# Fitting an antibody Fv to the helix-and-strand face of a DUF1330 protein

The surface this antibody covered ran from a helical stretch of the target, across a neighbouring strand and out into a loop. It offered a hydrophobic middle bordered by lysine, arginine and other polar side chains. The target was a DUF1330 domain-containing protein from Prochlorococcus. All structures and effects described here were predictions from a structural model, plausible but never measured.

Target: MSTKGYWLKQAKIESTAQFIEYVKTVVPWLRSVGGTIIAKDVNQNSDLNEWDGGQLGVIVEFESKAAAQQAFNSSEFQEYIKYSGIENQLSLSIIG

Starting Fv: VH: QVQLQQSGPRLVRPSQTLSLTCAISGDSISSISATWSWIRQSPSRGLEWLGRTYYRSRWYNDYAVSVKSRITVNPDTSRNQFTLQLNSVTPEDTALYYCARGFPGMFTDPSDGFEYWGQGTLVTVSS VL: QSALTQPASVSGSPGQSITISCTGTSSDIGGYDEVNWYQQHPDKAPKVLLYEVIFRMSGVSSRFSGSKSGNTASLTISGLQAEDQADYHCSSLASPTTVVFGGGTKLTVL

In silico complex, binder last:
Amino acid sequence: MSTKGYWLKQAKIESTAQFIEYVKTVVPWLRSVGGTIIAKDVNQNSDLNEWDGGQLGVIVEFESKAAAQQAFNSSEFQEYIKYSGIENQLSLSIIG
Amino acid sequence: QVQLQQSGPRLVRPSQTLSLTCAISGDSISSISATWSWIRQSPSRGLEWLGRTYYRSRWYNDYAVSVKSRITVNPDTSRNQFTLQLNSVTPEDTALYYCARGFPGMFTDPSDGFEYWGQGTLVTVSS
Amino acid sequence: QSALTQPASVSGSPGQSITISCTGTSSDIGGYDEVNWYQQHPDKAPKVLLYEVIFRMSGVSSRFSGSKSGNTASLTISGLQAEDQADYHCSSLASPTTVVFGGGTKLTVL
């Protein structure tokens, strides 16, 4: 069996508006570089007394750890994550 | 700003082919963040997604099961537009037809966030 | 007949809360988070309000909220206003590549 690579991310969504625009770009880009989102948990704060944000958990599968690392290090992804509306892009773990 | 402009005949006879065109401005039909759908609306059926075309390294098409045998959605990259062809129409195909630009879901590409819509074309199928 | 079932009509008075249901099966609403809500005023195209069950699109009032339980998604409008009078539609993925809509709900503000 070949060894797959994975992105694992769990983070606070700090801006829902930015996060939605990021999704519109990053999700089809992931498909184009061989990433498949295999698990998710995304919540938005519903109480008006809380900040406009939420929580994100996601696992993305790639054909190998090297592919996962290459996608993460790409100039495309590094540009997209800057305005993602999610905290601490360095908390993404790459395993495989 | 993305705009979708529809054109095509408003009266079609039974058994003929319904053909509509959707011209795109403010975006490219080859955008990897977009899909291009046809959706129709009637009083009896409400909104009904018919199918789409989209580019992700190659062209893909997806069609609703109910019309899959009769429908074709084609891109035209040189004119930045896409078309609907629905064959063998019956009066049940009478509806207000929309084209729409879709965006992905949070974990699924393609998906169904239809943020931009054409103006709508009321097509009547009668003899 | 639509793939997803919505009530044909709902009414409420200004200031009240109302809820519109959208019921499908385990093959659509029950199996997918890609459930959206649209508002449609007369002679206008639908406008997406909620994305992925709960997320309000930019510019959508927090009076609009969404939830899902089992095979039913719900749109709730609190603090009902006259301008909320419109048709409301739900949608869901029905497979990895197909989309279905509900039959639509006419909201009347009395």
């Amino acid at each position: 069996m070949s060894t797959k690579g994975y992105w694992l991310k769990q983070a606070k969504i700090e801006s829902t508006a930015q996060f939605i625009e990021y999704v519109k770009t990053v999700v089809p880009w992931l498909r184009s570089v061989g990433g498949t989102i295999i698990a998710k948990d995304v919540n938005q704060n519903s109480d008006l007394n809380e900040w406009d944000g939420g929580q994100l958990g996601v696992i993305v599968e790639f054909e190998s750890k090297a592919a996962a690392q290459q996608a993460f290090n790409s100039s495309e992804f590094q540009e997209y994550i800057k305005y993602s509306g999610i905290e601490n892009q360095l908390s993404l773990s790459i395993i495989g | 700003q993305v705009q979708l402009q529809q054109s095509g005949p408003r009266l079609v006879r039974p058994s003929q082919t319904l053909s509509l065109t959707c011209a795109i401005s403010g975006d490219s039909i080859s955008s990897i963040s977009a899909t291009w759908s046809w959706i129709r609306q009637s009083p009896s059926r409400g909104l009904e997604w018919l199918g789409r075309t989209y580019y992700r390294s190659r062209w893909y098409n997806d069609y609703a099961v109910s019309v899959k045998s009769r429908i074709t959605v084609n891109p035209d990259t040189s004119r930045n537009q896409f078309t609907l062809q629905l064959n063998s129409v019956t009066p049940e195909d009478t509806a207000l037809y929309y084209c729409a630009r879709g965006f992905p879901g949070m974990f699924t590409d393609p998906s169904d966030g239809f943020e931009y819509w054409g103006q709508g074309t009321l097509v009547t199928v009668s003899s | 007949q639509s793939a997803l079932t919505q009530p044909a009509s709902v009414s409420g008075s200004p200031g009240q809360s109302i809820t519109i249901s959208c019921t499908g099966t385990s093959s659509d609403i029950g199996g997918y988070d890609e459930v959206n809500w649209y508002q449609q005023h007369p002679d206008k195209a639908p406008k997406v309000l909620l994305y992925e069950v709960i997320f309000r699109m930019s510019g959508v009032s927090s009076r609009f909220s969404g939830s899902k339980s089992g095979n039913t998604a719900s749109l709730t409008i609190s603090g009902l206003q006259a301008e909320d009078q419109a048709d409301y539609h739900c949608s869901s993925l029905a497979s990895p590549t197909t989309v279905v809509f509900g039959g639509g709900t006419k909201l009347t503000v009395l």

Numbering runs sequentially along each chain and follows no antibody scheme. At the start, CDR-H3 reached from target K24, P28 and R31 across to K40 and V42, while CDR-L2 lay beside target V42 to Q44. Each variant was built on and compared with the best design so far, called the template.

## CDR-L2 and the helix flank

Variant 1 combined heavy-chain E115D with light-chain I54S, which sharply lowered predicted affinity from the starting baseline. Heavy-chain E115 had formed a salt bridge with target K24, close to the like-charged E21, and light-chain I54 had rested against target N43 and Q44. The variant could not be placed reliably on the target. Aspartate's shorter reach or serine's smaller packing surface could have been responsible, and the starting design remained the template.

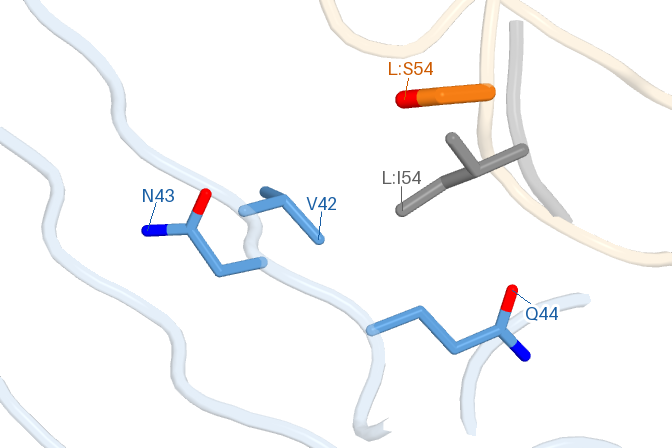
Light-chain I54S beside target V42, N43 and Q44, with the old side chain gray, the new one orange and target residues blue. Only one of the repeated predictions is pictured each time, with dashes for its possible hydrogen bonds; some don't hold up in repeat predictions, and the text doesn't count them.

Variant 2, heavy-chain I32W with light-chain F55S, looked like a major downgrade when checked in silico. Heavy-chain I32 in CDR-H1 had only grazed target P28 and W29, whereas light-chain F55 had covered target T16, V42, N43 and Q44. No dependable binding arrangement emerged. Losing that broad aromatic contact was a plausible cause, although the bulky tryptophan could also have interfered.

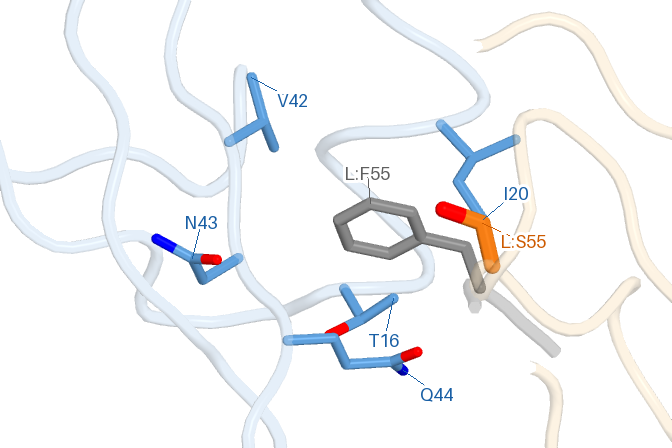
Light-chain F55S, laid onto the earlier design's pose, near target T16, I20, V42, N43 and Q44.

## CDR-H3 and the hydrophobic centre

Variant 3 carried heavy-chain M106F and light-chain I54T, and scoring suggested better binding. The methionine had contacted target F19, V23 and V42; phenylalanine kept these and added K40. Light-chain T54 only brushed target Q44, giving up the isoleucine's packing. Elsewhere, heavy-chain R56 stopped packing against target R31, and heavy-chain R101 came near the like-charged target K24. A rigid ring filling the hydrophobic patch seemed the likeliest benefit, but neither substitution was tested alone. Both entered the template.

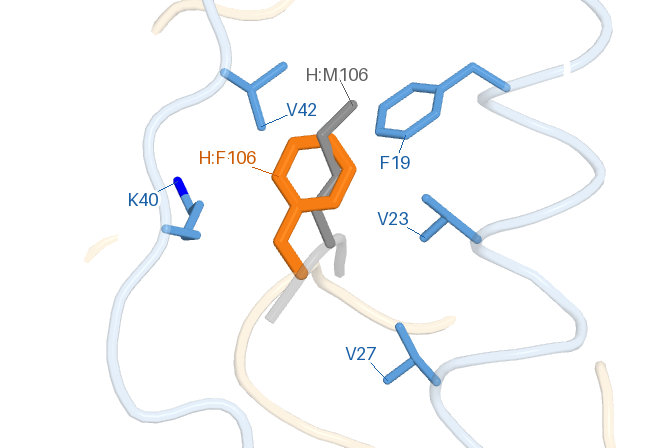
Heavy-chain M106F among target F19, V23, V27, K40 and V42.

With heavy-chain I32M and F106D, in variant 4, affinity was expected to fall steeply. Heavy-chain I32 had made only glancing contacts with target K24, T25, P28 and Y80, while heavy-chain F106 had sat against target F19, V23, K40 and V42. The model found no convincing placement for the variant. Burying a carboxylate among hydrophobic side chains is costly, which made the aspartate the stronger suspect.

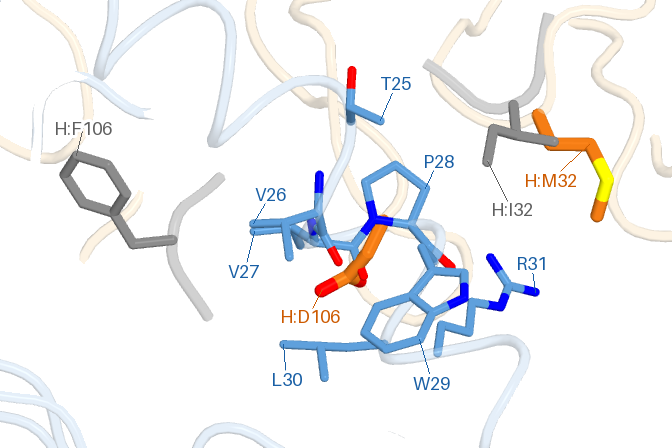
Heavy-chain F106D and I32M, laid onto the earlier design's pose, with target T25 through R31.

Variant 5, heavy-chain F103V, was predicted to leave the antibody a less potent binder than the template. Both side chains lay against target K24, but the hydrogen bond from heavy-chain S33 to the K24 backbone disappeared. The ring may have covered the lysine's hydrocarbon stem better, or helped position the neighbouring CDR-H1. Phenylalanine stayed.

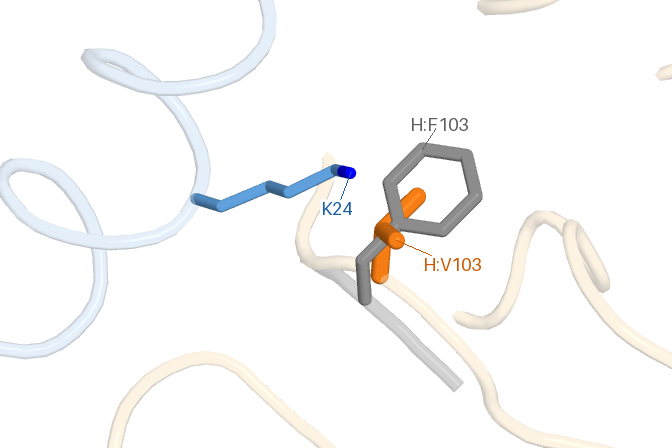
Heavy-chain F103V next to target K24.

Variant 6 was heavy-chain G113T, and the computed verdict was beneficial. Neither glycine nor threonine made a lasting contact with the target, so the contacts did not explain the gain. Threonine allows fewer backbone conformations and might have steadied CDR-H3. The substitution was carried forward.

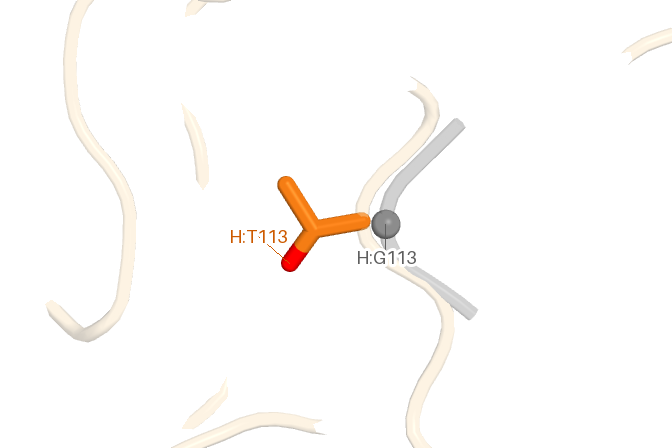
Heavy-chain G113T, with no target residue near enough to be drawn.

## The light-chain side around target V42

Against that new baseline, light-chain F55L and P96K, in variant 7, kept predicted affinity about level. Light-chain F55 had by now spanned target T16, F19, I20, V42 and Q44, whereas leucine reached only V42 and Q44. Light-chain position 96 had no persistent target contact in either form.

The heavy chain shifted too. Its I32 gained packing against target P28, and its G105 and F106 backbones gained hydrogen bonds to target R31. Meanwhile heavy-chain S33 lost its packing with target K24, and heavy-chain P104 with K24 and V27. Gains and losses may have cancelled, and the template was retained.

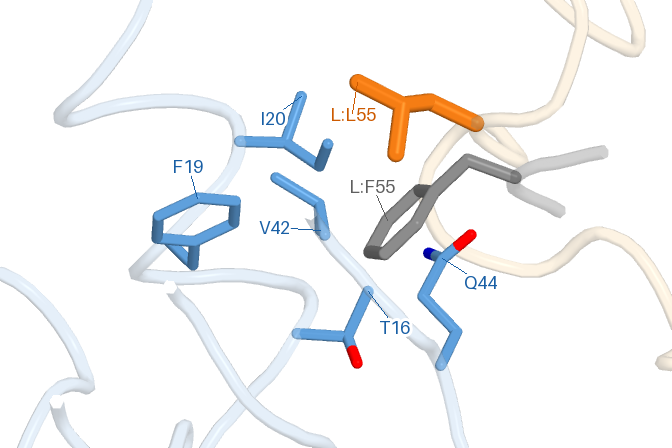
Light-chain F55L facing target T16, F19, I20, V42 and Q44.

Variant 8 paired heavy-chain F106L with light-chain F55L and looked like a downgrade in silico. Heavy-chain L106 touched target F19, V23 and V42, as the template's phenylalanine did, and K40 as well. Light-chain L55 held only target V42. Since F55L had been tolerated alongside P96K, suspicion fell on the loss of the heavy-chain ring, or of both rings together. Touching the same residues did not necessarily mean fitting them equally well.

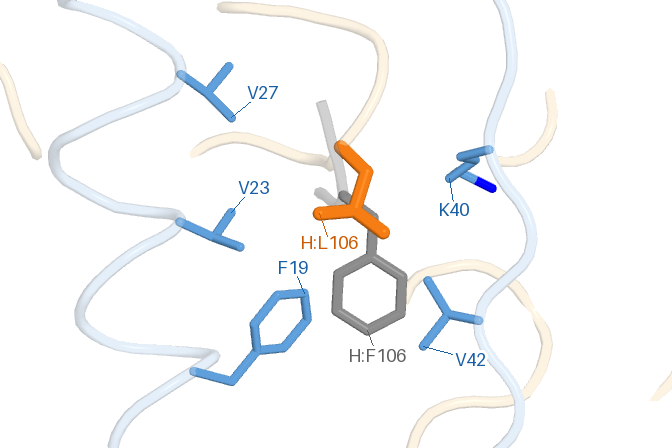
Heavy-chain F106L among target F19, V23, V27, K40 and V42.

Scoring variant 9, heavy-chain P110D with light-chain F55S, suggested far poorer binding. Heavy-chain P110 had merely skimmed target R31, while light-chain F55 had bridged the target's helix and strand. The variant had no trustworthy bound structure. Serine at light-chain 55 had now accompanied a large loss with different partners, which implicated it, though removing a proline could also have loosened CDR-H3.

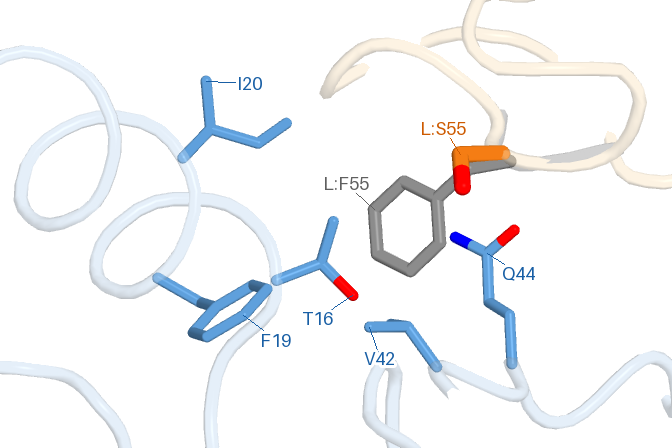
Light-chain F55S, laid onto the earlier design's pose, with target T16, F19, I20, V42 and Q44.

## The rim formed by CDR-H1, CDR-H2 and CDR-L2

With heavy-chain S33V, in variant 10, affinity was expected to decrease. Serine had rested against target K24. Valine kept that contact and added target P28, but heavy-chain P104 lost its packing with K24. The branched side chain may have crowded the place where CDR-H1 and CDR-H3 met the helix, and it was not kept.

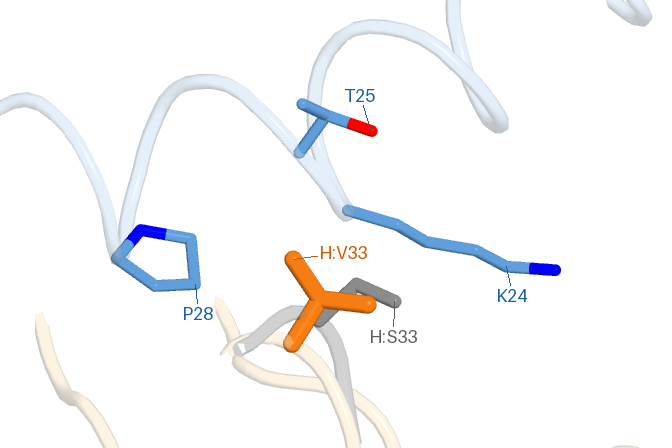
Heavy-chain S33V beside target K24, T25 and P28.

Variant 11, heavy-chain Y60R with light-chain F55P, was modelled as a much less potent binder than the template. Heavy-chain Y60 had lightly touched target R31, and arginine made no stable contact. Proline at light-chain 55 traded the ring's broad packing for faint contacts with target K40, V42 and Q44.

CDR-H3 also rearranged. Heavy-chain G105 gained a backbone hydrogen bond to target R31, and heavy-chain F106 and F107 picked up target I37 and I38 respectively. Heavy-chain P104 came away from target K24 and V27, and heavy-chain D109 from P28. This suggested that the antibody had slipped along the surface, perhaps for want of its light-chain anchor.

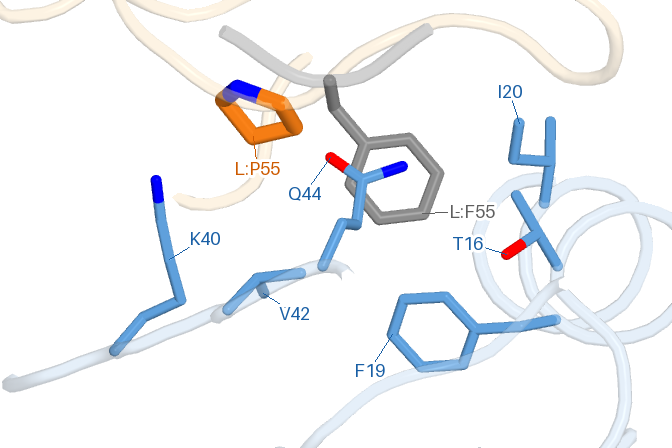
Light-chain F55P with target T16, F19, I20, K40, V42 and Q44.

Variant 12 carried light-chain E52D and F55Y, and the computed verdict was strongly detrimental. Light-chain E52 had formed a salt bridge with target K40, and light-chain F55 had faced the hydrophobic target F19, I20 and V42. No reliable complex was obtained, conservative as both substitutions looked. Aspartate may have fallen short of the lysine, or the tyrosine hydroxyl may have lacked room or a partner.

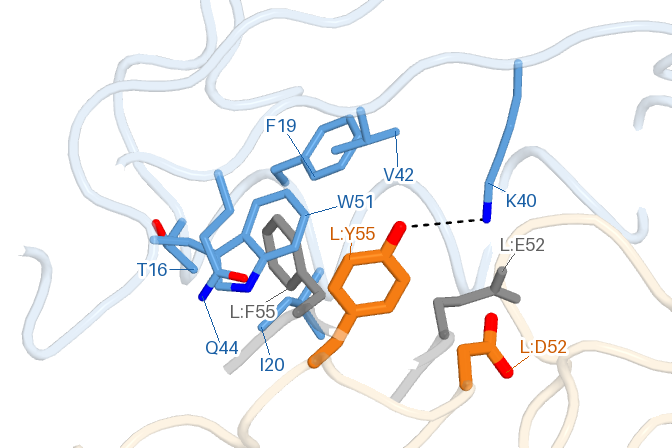
Light-chain F55Y and E52D with target T16, F19, I20, K40, V42, Q44 and W51.

Variant 13, heavy-chain Y54W, left predicted affinity near the template's baseline. The tyrosine in CDR-H2 had just reached target R31, and tryptophan had no consistent target contact, although heavy-chain D109 gained packing against R31. This peripheral position seemed to accept either aromatic residue, and the tyrosine stayed.

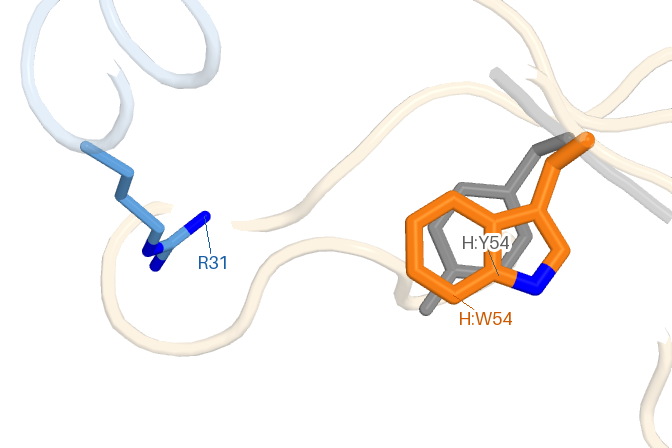
Heavy-chain Y54W near target R31.

Checked in silico, variant 14, heavy-chain I32V with Y54K, looked like a step down. Heavy-chain I32 had grazed target K24, P28 and Y80, while valine grazed only P28. Lysine lost the tyrosine's light contact with target R31. Heavy-chain D109 exchanged packing against target P28 for R31, and heavy-chain P104 lost target K24 and V27. Either the smaller side chain or a new positive charge near R31 could have disturbed the fit on the helix.

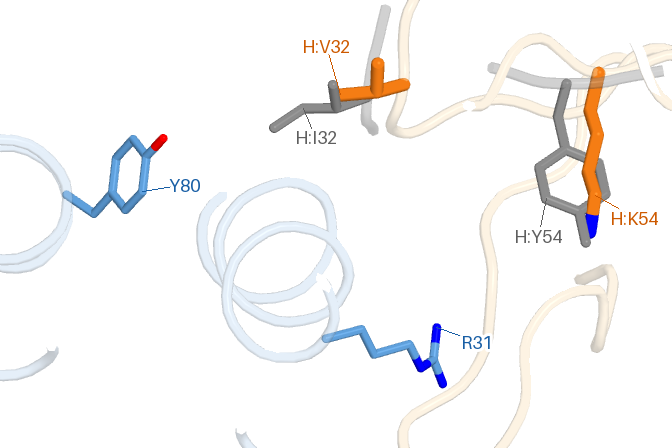
Heavy-chain I32V and Y54K with target R31 and Y80.

## The helix face from target K24 to P28

With heavy-chain S33D and P104T, in variant 15, affinity was expected to drop a long way. Heavy-chain S33 had contacted target K24, and heavy-chain P104 had lain across target K24, V27 and P28. The model could not settle on a bound arrangement, so there was no evidence of a new aspartate-lysine salt bridge. A charge or a branched polar side chain may have been hard to accommodate so close to the helix.

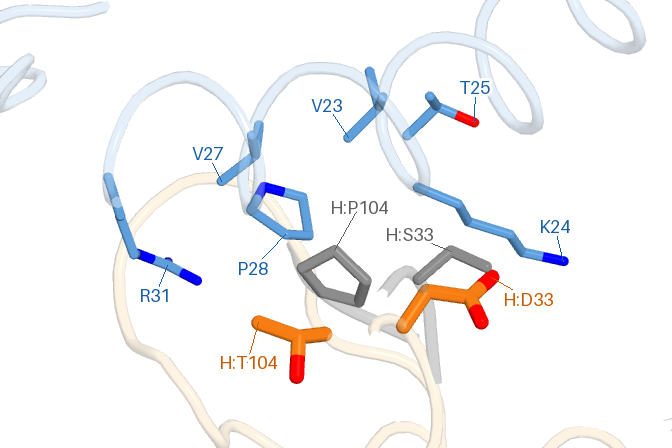
Heavy-chain P104T and S33D against target V23, K24, T25, V27, P28 and R31.

Variant 16, heavy-chain S33A with P104A, was predicted to make the antibody a more potent binder than the template. Heavy-chain A33 still met target K24, and heavy-chain A104 kept target V27 and P28 while releasing K24. Heavy-chain I32 gained packing against target W29. Small nonpolar side chains may have let both loops settle onto the helix, although their separate contributions were unknown. Both were kept.

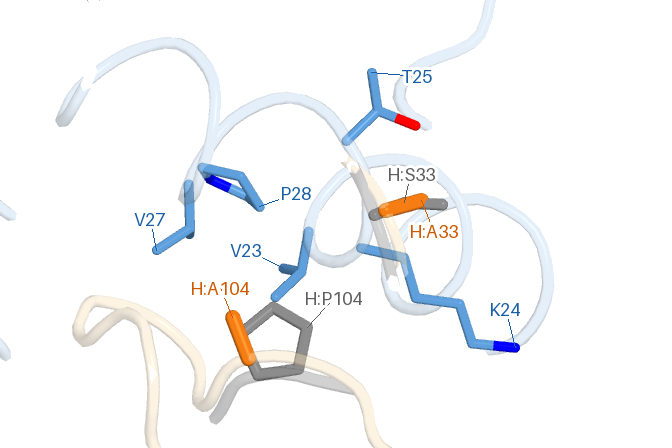
Heavy-chain P104A and S33A against target V23, K24, T25, V27 and P28.

## The whole interface

The best design was variant 16, carrying heavy-chain S33A, P104A, M106F and G113T with light-chain I54T. Its predicted binding was far better than that of the starting design, with moderate confidence in the modelled interface.

Final Fv: VH: QVQLQQSGPRLVRPSQTLSLTCAISGDSISSIAATWSWIRQSPSRGLEWLGRTYYRSRWYNDYAVSVKSRITVNPDTSRNQFTLQLNSVTPEDTALYYCARGFAGFFTDPSDTFEYWGQGTLVTVSS VL: QSALTQPASVSGSPGQSITISCTGTSSDIGGYDEVNWYQQHPDKAPKVLLYEVTFRMSGVSSRFSGSKSGNTASLTISGLQAEDQADYHCSSLASPTTVVFGGGTKLTVL

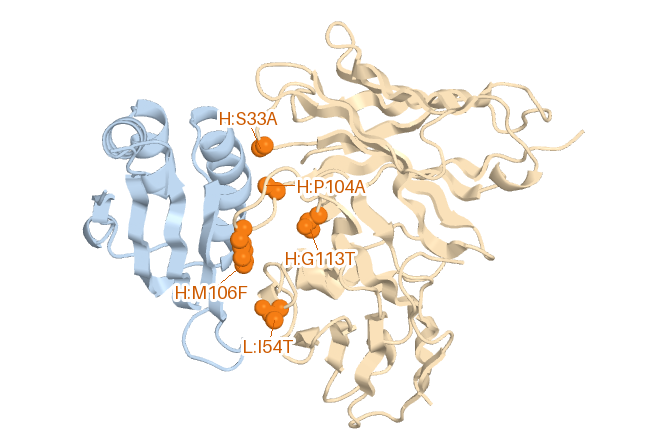
The whole final complex, with the target pale blue, the binder pale orange and side chains that differ from the start as orange spheres.

The predictions favored phenylalanine at heavy-chain 106 over target F19, V23 and V42, at heavy-chain 103 against target K24, and at light-chain 55 across target T16, F19, I20, V42 and Q44. Beside the helix they favored alanines together at heavy-chain 33 and 104, and away from the contact surface, threonine over glycine at heavy-chain 113.

The best design also kept hydrophobic heavy-chain I32 on target P28 and W29, and heavy-chain F107 on target I37 and K40. Acidic heavy-chain D109 and E115 paired with target R31 and K24, while light-chain R56 and S62 made hydrogen bonds along target Q44 to D47. None of these was tested in isolation.

The predictions argued against valine at heavy-chain 33 or 103. With less certainty, because the substitutions came in pairs, they disfavored aspartate or leucine at heavy-chain 106, aspartate with threonine at heavy-chain 33 and 104, serine, proline or tyrosine at light-chain 55, and shorter acids facing the target's lysines. Overall, they favored nonpolar rings on the hydrophobic centre, small side chains against the helix, and acids with enough reach to meet the basic rim.